Designing a minibinder against a tetratricopeptide repeat protein

The target was a tetratricopeptide repeat protein from Sulfurimonas sp., with this sequence: MYDEVLKDYPNAIKWYKKAIQKGDVDAINNLAILYKEQKDYPNAIKWYKKAIKKGHIDARKSLGLLYHQQKDKLNSATYMMGMIGHPYTKERVLGLLRDDWKIDEPTLKKAYKLQKTLVPNPYTGGID

The starting minibinder had this sequence: SREEIRRIVEQLERFIEAARAGDRERAVRAGREFLRLAKEAGLEMGDAGAIVQIYIAGIGPPDRSEFRTLERTVSELRELERAA

Computed backbone of the complex, before any changes:
Amino acid sequence: MYDEVLKDYPNAIKWYKKAIQKGDVDAINNLAILYKEQKDYPNAIKWYKKAIKKGHIDARKSLGLLYHQQKDKLNSATYMMGMIGHPYTKERVLGLLRDDWKIDEPTLKKAYKLQKTLVPNPYTGGID
Amino acid sequence: SREEIRRIVEQLERFIEAARAGDRERAVRAGREFLRLAKEAGLEMGDAGAIVQIYIAGIGPPDRSEFRTLERTVSELRELERAA
Repeated sequence: MYDEVLKDYPNAIKWYKKAIQKGDVDAINNLAILYKEQKDYPNAIKWYKKAIKKGHIDARKSLGLLYHQQKDKLNSATYMMGMIGHPYTKERVLGLLRDDWKIDEPTLKKAYKLQKTLVPNPYTGGID
Repeated sequence: SREEIRRIVEQLERFIEAARAGDRERAVRAGREFLRLAKEAGLEMGDAGAIVQIYIAGIGPPDRSEFRTLERTVSELRELERAA
């Protein structure tokens, strides 16, 4: 909202940071999106990771997509797997990773182990 | 060819419109055609393709920056169409 209306990234960043100080978890995710729009990918990743730690589910999808865009298959699978059960099915998420994004099974097995330590309430149902 | 590009961009426009409206059936149909036509034309759709694939998989709608990426892709394809 504020970033589109103002079209002034420094002021939009200040507004989101104020909301974050007041405990607004959605503002963390919005700040990550703002950095992504500026192509500041290191900051986008940093703030998506913070949103994920605070329980923002859609930030997992957003970070998985960002890593996919950077051709980082391991991290893209890791964060996308965190969407399983929130509320998306195993079949939908693994289907995307295997069939559309062409991620091989050794990488998927590593991603499965990683997501159990990186996201809150991770998927634990196996990938077979 | 200009006609191949025109068909691709029309399906991406239909996808964006349907996804914004919450009309999943129309969006999935348009998205599948977009991906198919791009593949047949030998064009890599990059970020736009991935956004459409996530939607078709049922993992959630595009966010505002993802819609902006799709709209930028429409503009780029329209420029390519005019240059063809």

Every structure and outcome I describe came from computational prediction of the binding interface, and none was measured.

Here's my read on the first variant, A50Y+I54W+R64L: a large predicted loss in affinity. In the binder's third helix, A50 had grazed target L65, H68 and W101, while I54 nestled against target K61, L65, L96 and W101. R64, in the fourth helix, had made a salt bridge to target D3 and a hydrogen bond to target N30. The variant could not be placed reliably. I suspect the two aromatic rings crowded the interface, but no single change can take the blame. The starting design remained the current lead.

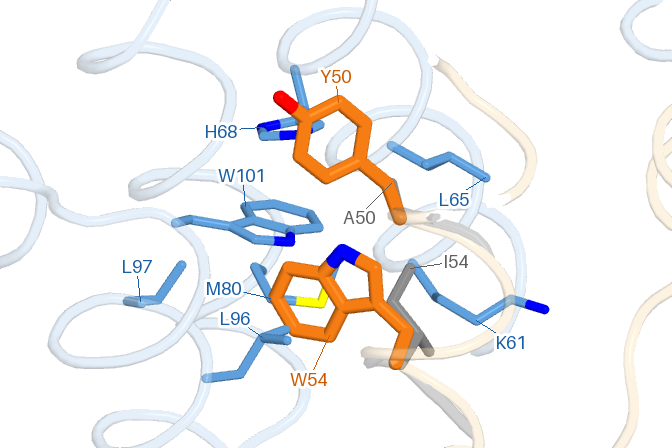
I54W and A50Y laid onto the earlier pose, with old side chains gray, new ones orange, and target residues including L65, H68, L96 and W101 blue. Here and below, any dashes link polar atoms that lie close in one sampled model; the discussion ignores those that don't recur across predictions.

In terms of predicted binding, E66Q made the binder inferior to the current lead. This fourth-helix glutamate had rested on target L65 and formed a salt bridge with target K61. Glutamine kept only the L65 contact, and packing elsewhere shifted. Losing the charge pair plausibly hurt in this setting, and the change was dropped.

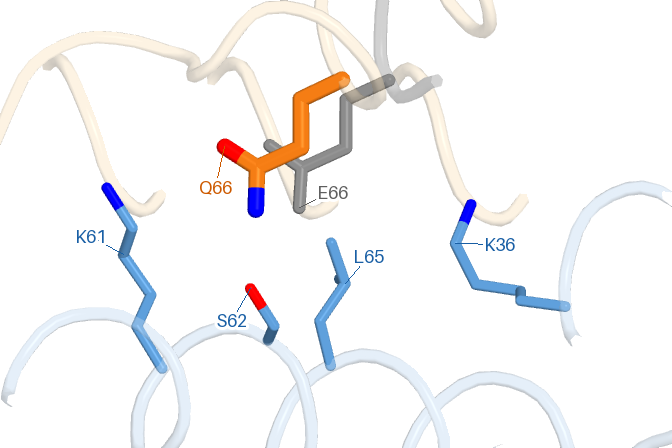
E66Q with target K36, K61, S62 and L65.

With I59T present, the binder's hold was predicted to loosen sharply. From the loop between the third and fourth helices, I59 had reached target M80, M83, Y88, V93 and L96, with a backbone hydrogen bond to Y88. Threonine retained only the packing against Y88. A smaller, polar side chain seemed a poor match for so greasy a patch.

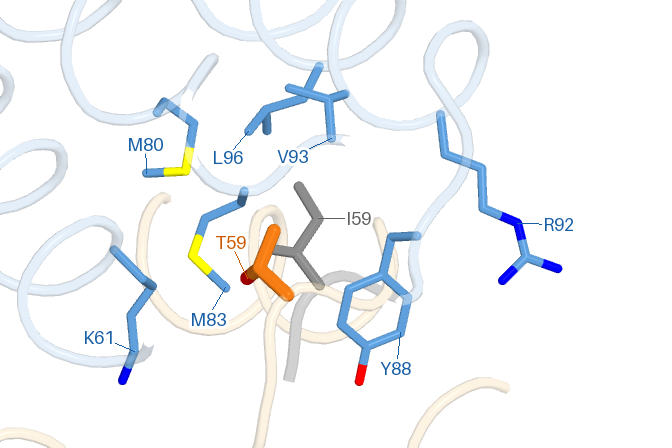
I59T with target M80, M83, Y88, V93 and L96.

My read on G60I was a predicted loss in affinity. The loop glycine had only brushed target Y88, whereas isoleucine lay against target D58, K61, M83 and Y88. Other contacts appeared too, but binder I59 lost target M80 and L96, and binder P61 lost its backbone hydrogen bond to target K61. The added contacts apparently came at the expense of better ones.

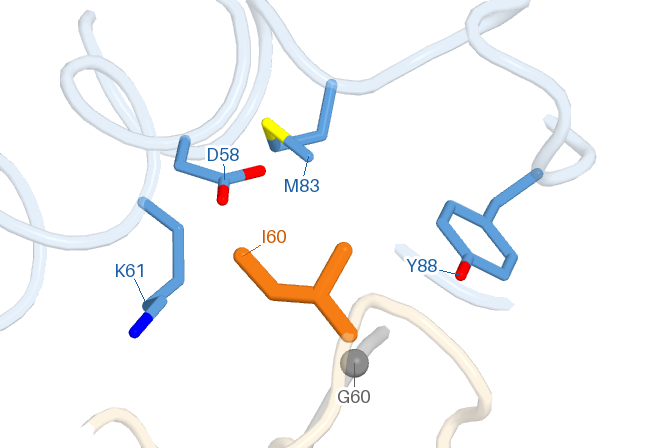
G60I with target D58, K61, M83 and Y88.

As for binding the target, M45D was predicted to be superior to the current lead. Neither methionine nor aspartate at this binder loop position touched the target consistently, so the contacts don't explain the gain. The variant became the current lead, and D45 was carried forward.

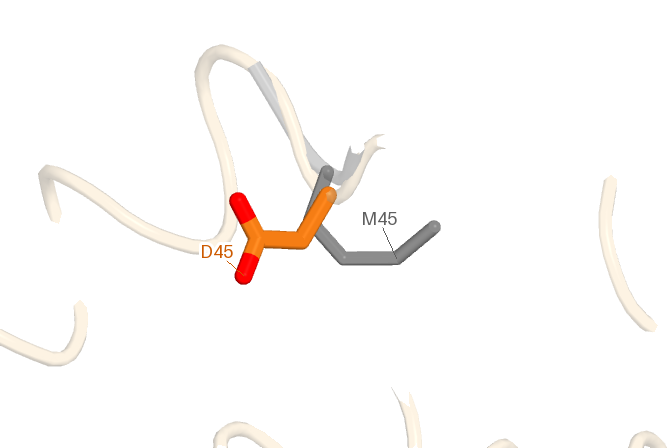
M45D, with no target residue close enough to be drawn.

Once A50Y+A57L+G60F was in place, the modelled hold loosened greatly. Binder A57, in the third helix, had sat against target L96 and made a backbone hydrogen bond to target R92, while A50 and G60 had only skimmed the target. No dependable binding arrangement emerged. Three small residues had all become bulky, which suggests a lack of room without telling us where.

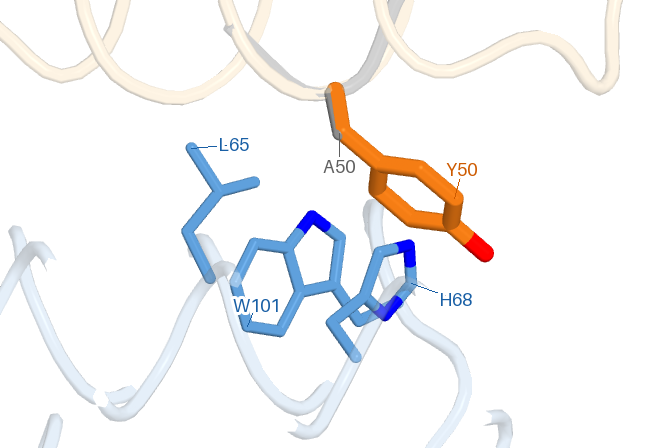
A50Y laid onto the earlier pose, with target L65, H68 and W101.

I read E44D+I59V+E66Q as a computed gain in affinity. Binder loop position 44 had no lasting target contact before or after. V59 gave up target M83 and the hydrogen bond to Y88, but covered target Y88, R92, V93 and L96, and its backbone bonded to target K61. Q66 again kept target L65 and lost the salt bridge. Since E66Q alone had hurt, the accompanying changes or the presence of D45 may have offset its cost. All three changes entered the current lead.

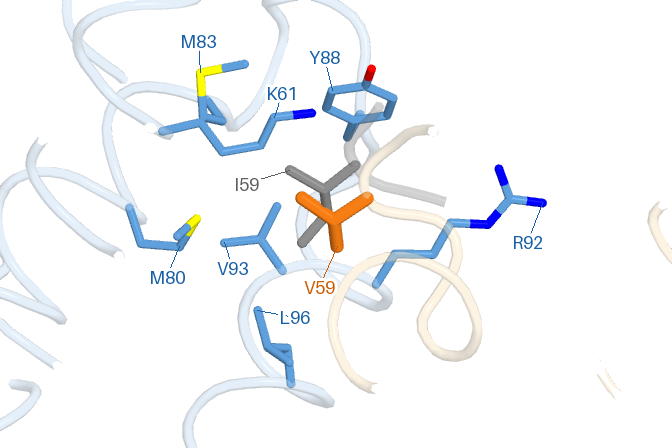
I59V with target K61, M83, Y88, R92, V93 and L96.

For predicted binding, V59A left the design far inferior to the current lead. Valine had spanned target Y88, R92, V93 and L96, and with alanine the binder had no trustworthy placement. A lone methyl group was presumably too little to anchor the loop.

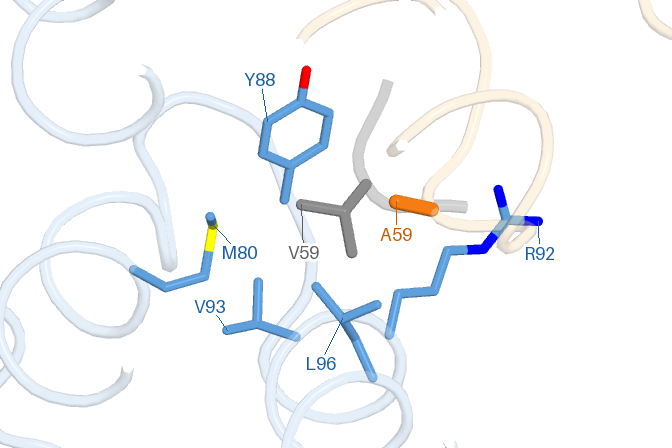
V59A with target M80, Y88, R92, V93 and L96.

Given Q53I, the binder's grip was expected to weaken severely. This third-helix glutamine had leaned on target D100 and hydrogen-bonded to target W101. Isoleucine's side chain cannot make that bond, and the modelled complex became uncertain. I infer that this spot favored a polar group with some reach.

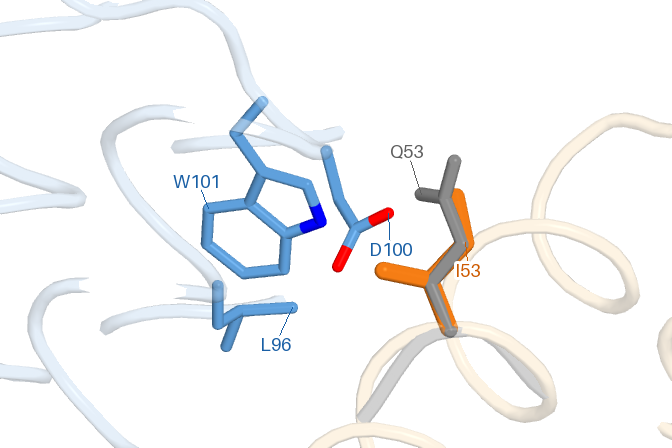
Q53I laid onto the earlier pose, with target L96, D100 and W101.

Here's how I read P61D: a predicted drop in affinity. Aspartate preserved this binder loop position's backbone hydrogen bond to target K61, but the bond from binder V59 to the same lysine disappeared. Proline restricts the backbone, so it may have held the loop in a shape that allowed both.

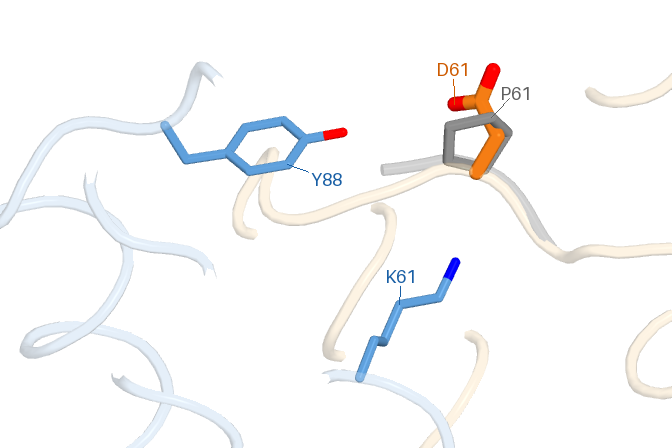
Binder change P61D with target K61 and Y88.

In modelled binding, A50L+Q53T+G58A fell far below the current lead. The changes replaced binder Q53, the hydrogen-bond partner of target W101, and enlarged both A50, near target L65 and H68, and the loop's G58, near target Y88 and R92. No convincing complex was found. Crowding, the missing bond or lost glycine flexibility could each have contributed.

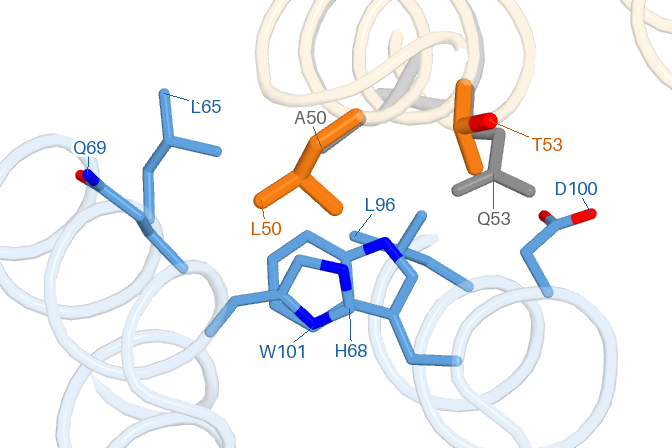
A50L and Q53T laid onto the earlier pose, with target L65, H68, D100 and W101.

With Q66R, the predicted hold slackened dramatically. Binder Q66 had rested against target L65, and the arginine variant could not be positioned with any certainty. Recall that glutamate here once paired with target K61. A long, positive side chain might have been repelled by that lysine, or simply failed to fit.

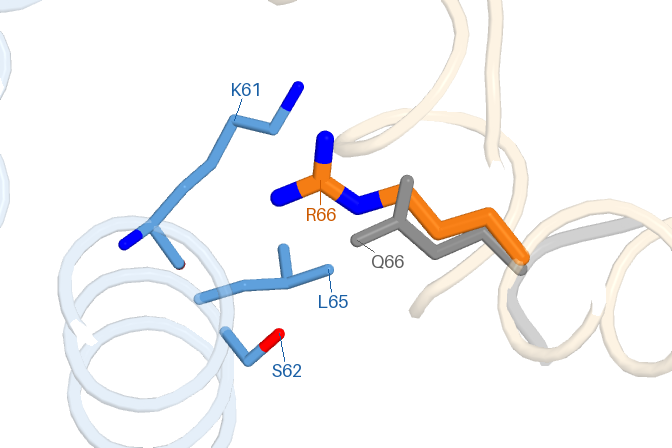
Q66R laid onto the earlier pose, with target K61, S62 and L65.

My take on D47E was a predicted gain in affinity. The aspartate in the binder's third helix had lain against target Q69. Glutamate kept that contact and added a salt bridge to target K36, probably because one extra methylene brought the same charge within reach. E47 joined the current lead.

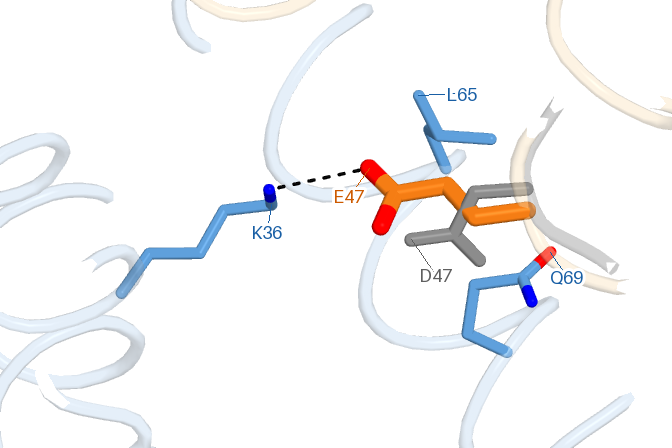
D47E with target K36, L65 and Q69.

Where binding was concerned, V59Q was computed to be much worse than the current lead. The binder adopted a different pose, with glutamine against target E37 instead of valine against target Y88, R92, V93 and L96. As with threonine, a polar group seemed unable to secure the loop on that largely hydrophobic surface.

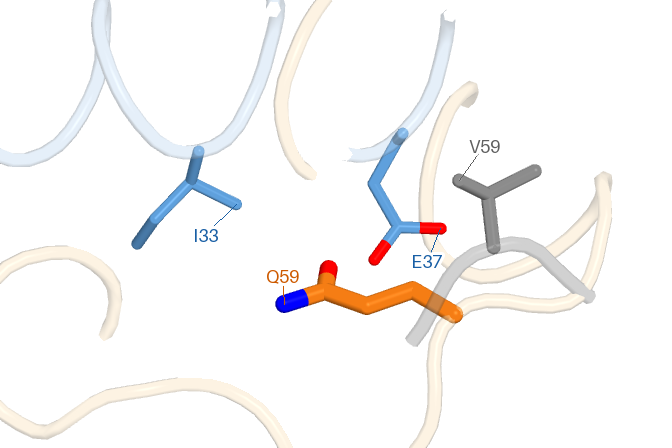
V59Q, with the old binder laid onto the new pose beside target I33 and E37.

Provided Q66N was present, the binder's hold was expected to stay about the same. The shorter amide only grazed target L65, where glutamine had made fuller contact, so that packing apparently mattered little. The current lead kept Q66.

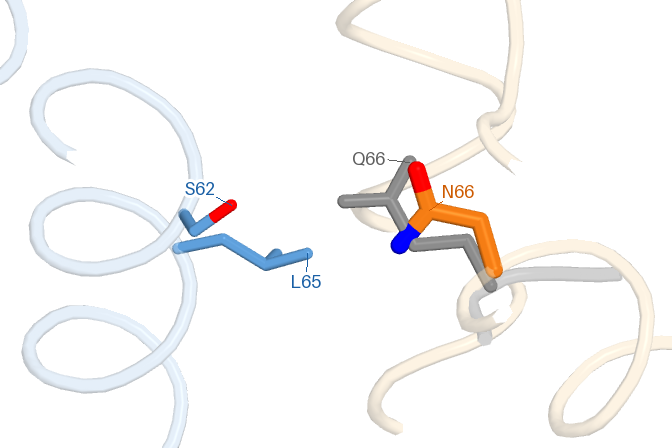
Q66N with target S62 and L65.

My reading of I54K+A57P+G60A was a steep predicted loss in affinity. Binder I54 had engaged target L65, L96 and W101, A57 had met target L96, and G60 had lightly touched target K61 and Y88. The variant's placement was unreliable. Burying a lysine, putting proline in a helix and replacing a loop glycine are all risky, and their effects could not be separated here.

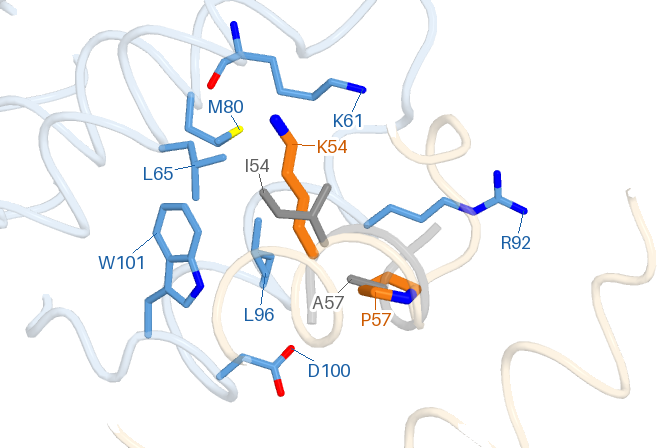
I54K and A57P laid onto the earlier pose, with target L65, R92, L96 and W101.

In terms of predicted binding, V59A, now tried alongside E47, was far inferior to the current lead. Alanine held none of valine's contacts and the pose shifted, pulling binder E47 off target Q69 and breaking the hydrogen bond from binder S65 to target E37. Valine thus seemed to help position the wider interface.

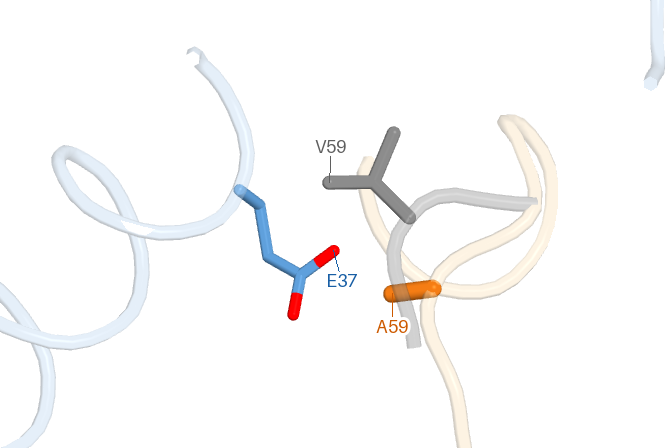
V59A, with the old binder laid onto the new pose beside target E37.

With E71R in place, the modelled grip was essentially unchanged. This position in the binder's fourth helix made no persistent target contact with either charge, which is probably why the reversal mattered so little. The current lead kept E71.

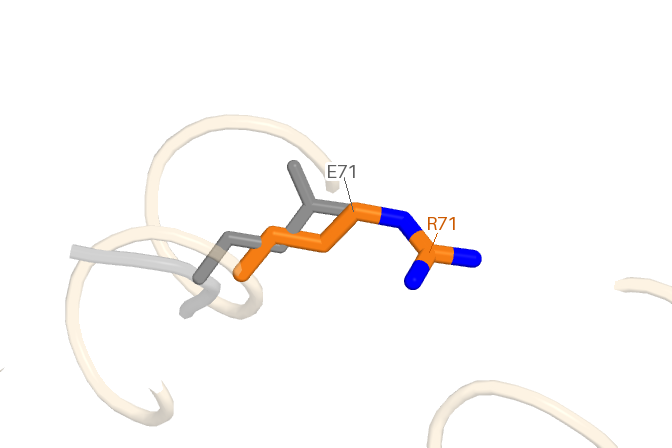
E71R, with no target residue near enough to be drawn.

The best design overall therefore carried E44D+M45D+D47E+I59V+E66Q. It was predicted to bind far better than the start, with a confidently modelled interface, and had this sequence: SREEIRRIVEQLERFIEAARAGDRERAVRAGREFLRLAKEAGLDDGEAGAIVQIYIAGVGPPDRSQFRTLERTVSELRELERAA

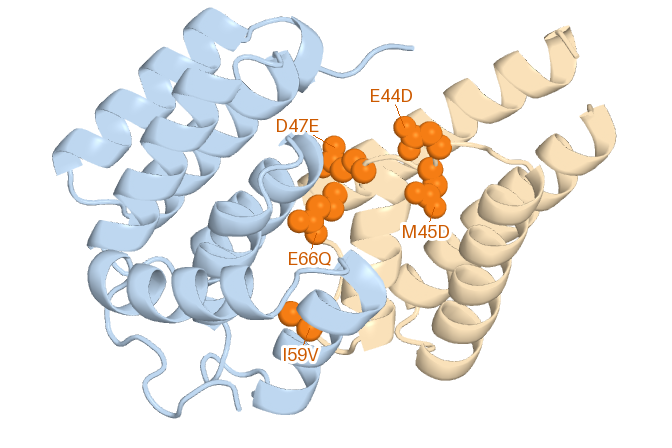
The whole final complex, with the target pale blue, the binder pale orange, and side chains that differ from the start as orange spheres.

So what did this target want from a binder? Most clearly, the predictions favored a branched hydrophobic residue, valine or isoleucine, at binder position 59, against target Y88, V93 and L96. In the third helix they favored keeping the polar Q53 for its hydrogen bond to target W101. Hydrophobic I54, against target L65, L96 and W101, and the small A50 and A57 also looked worth keeping, though they were only changed in combinations.

Around that core, the favored design paired charges: binder E47 with target K36, and binder R68 and R72 with target E37, although neither arginine was varied. Aspartate was favored over methionine at binder position 45 without any steady contact, and either glutamine or asparagine served at 66. The predictions argued against alanine or polar residues at binder position 59, isoleucine at 53 or 60, aspartate in place of P61, arginine at 66, and combinations that added bulk to the contact face of the third helix.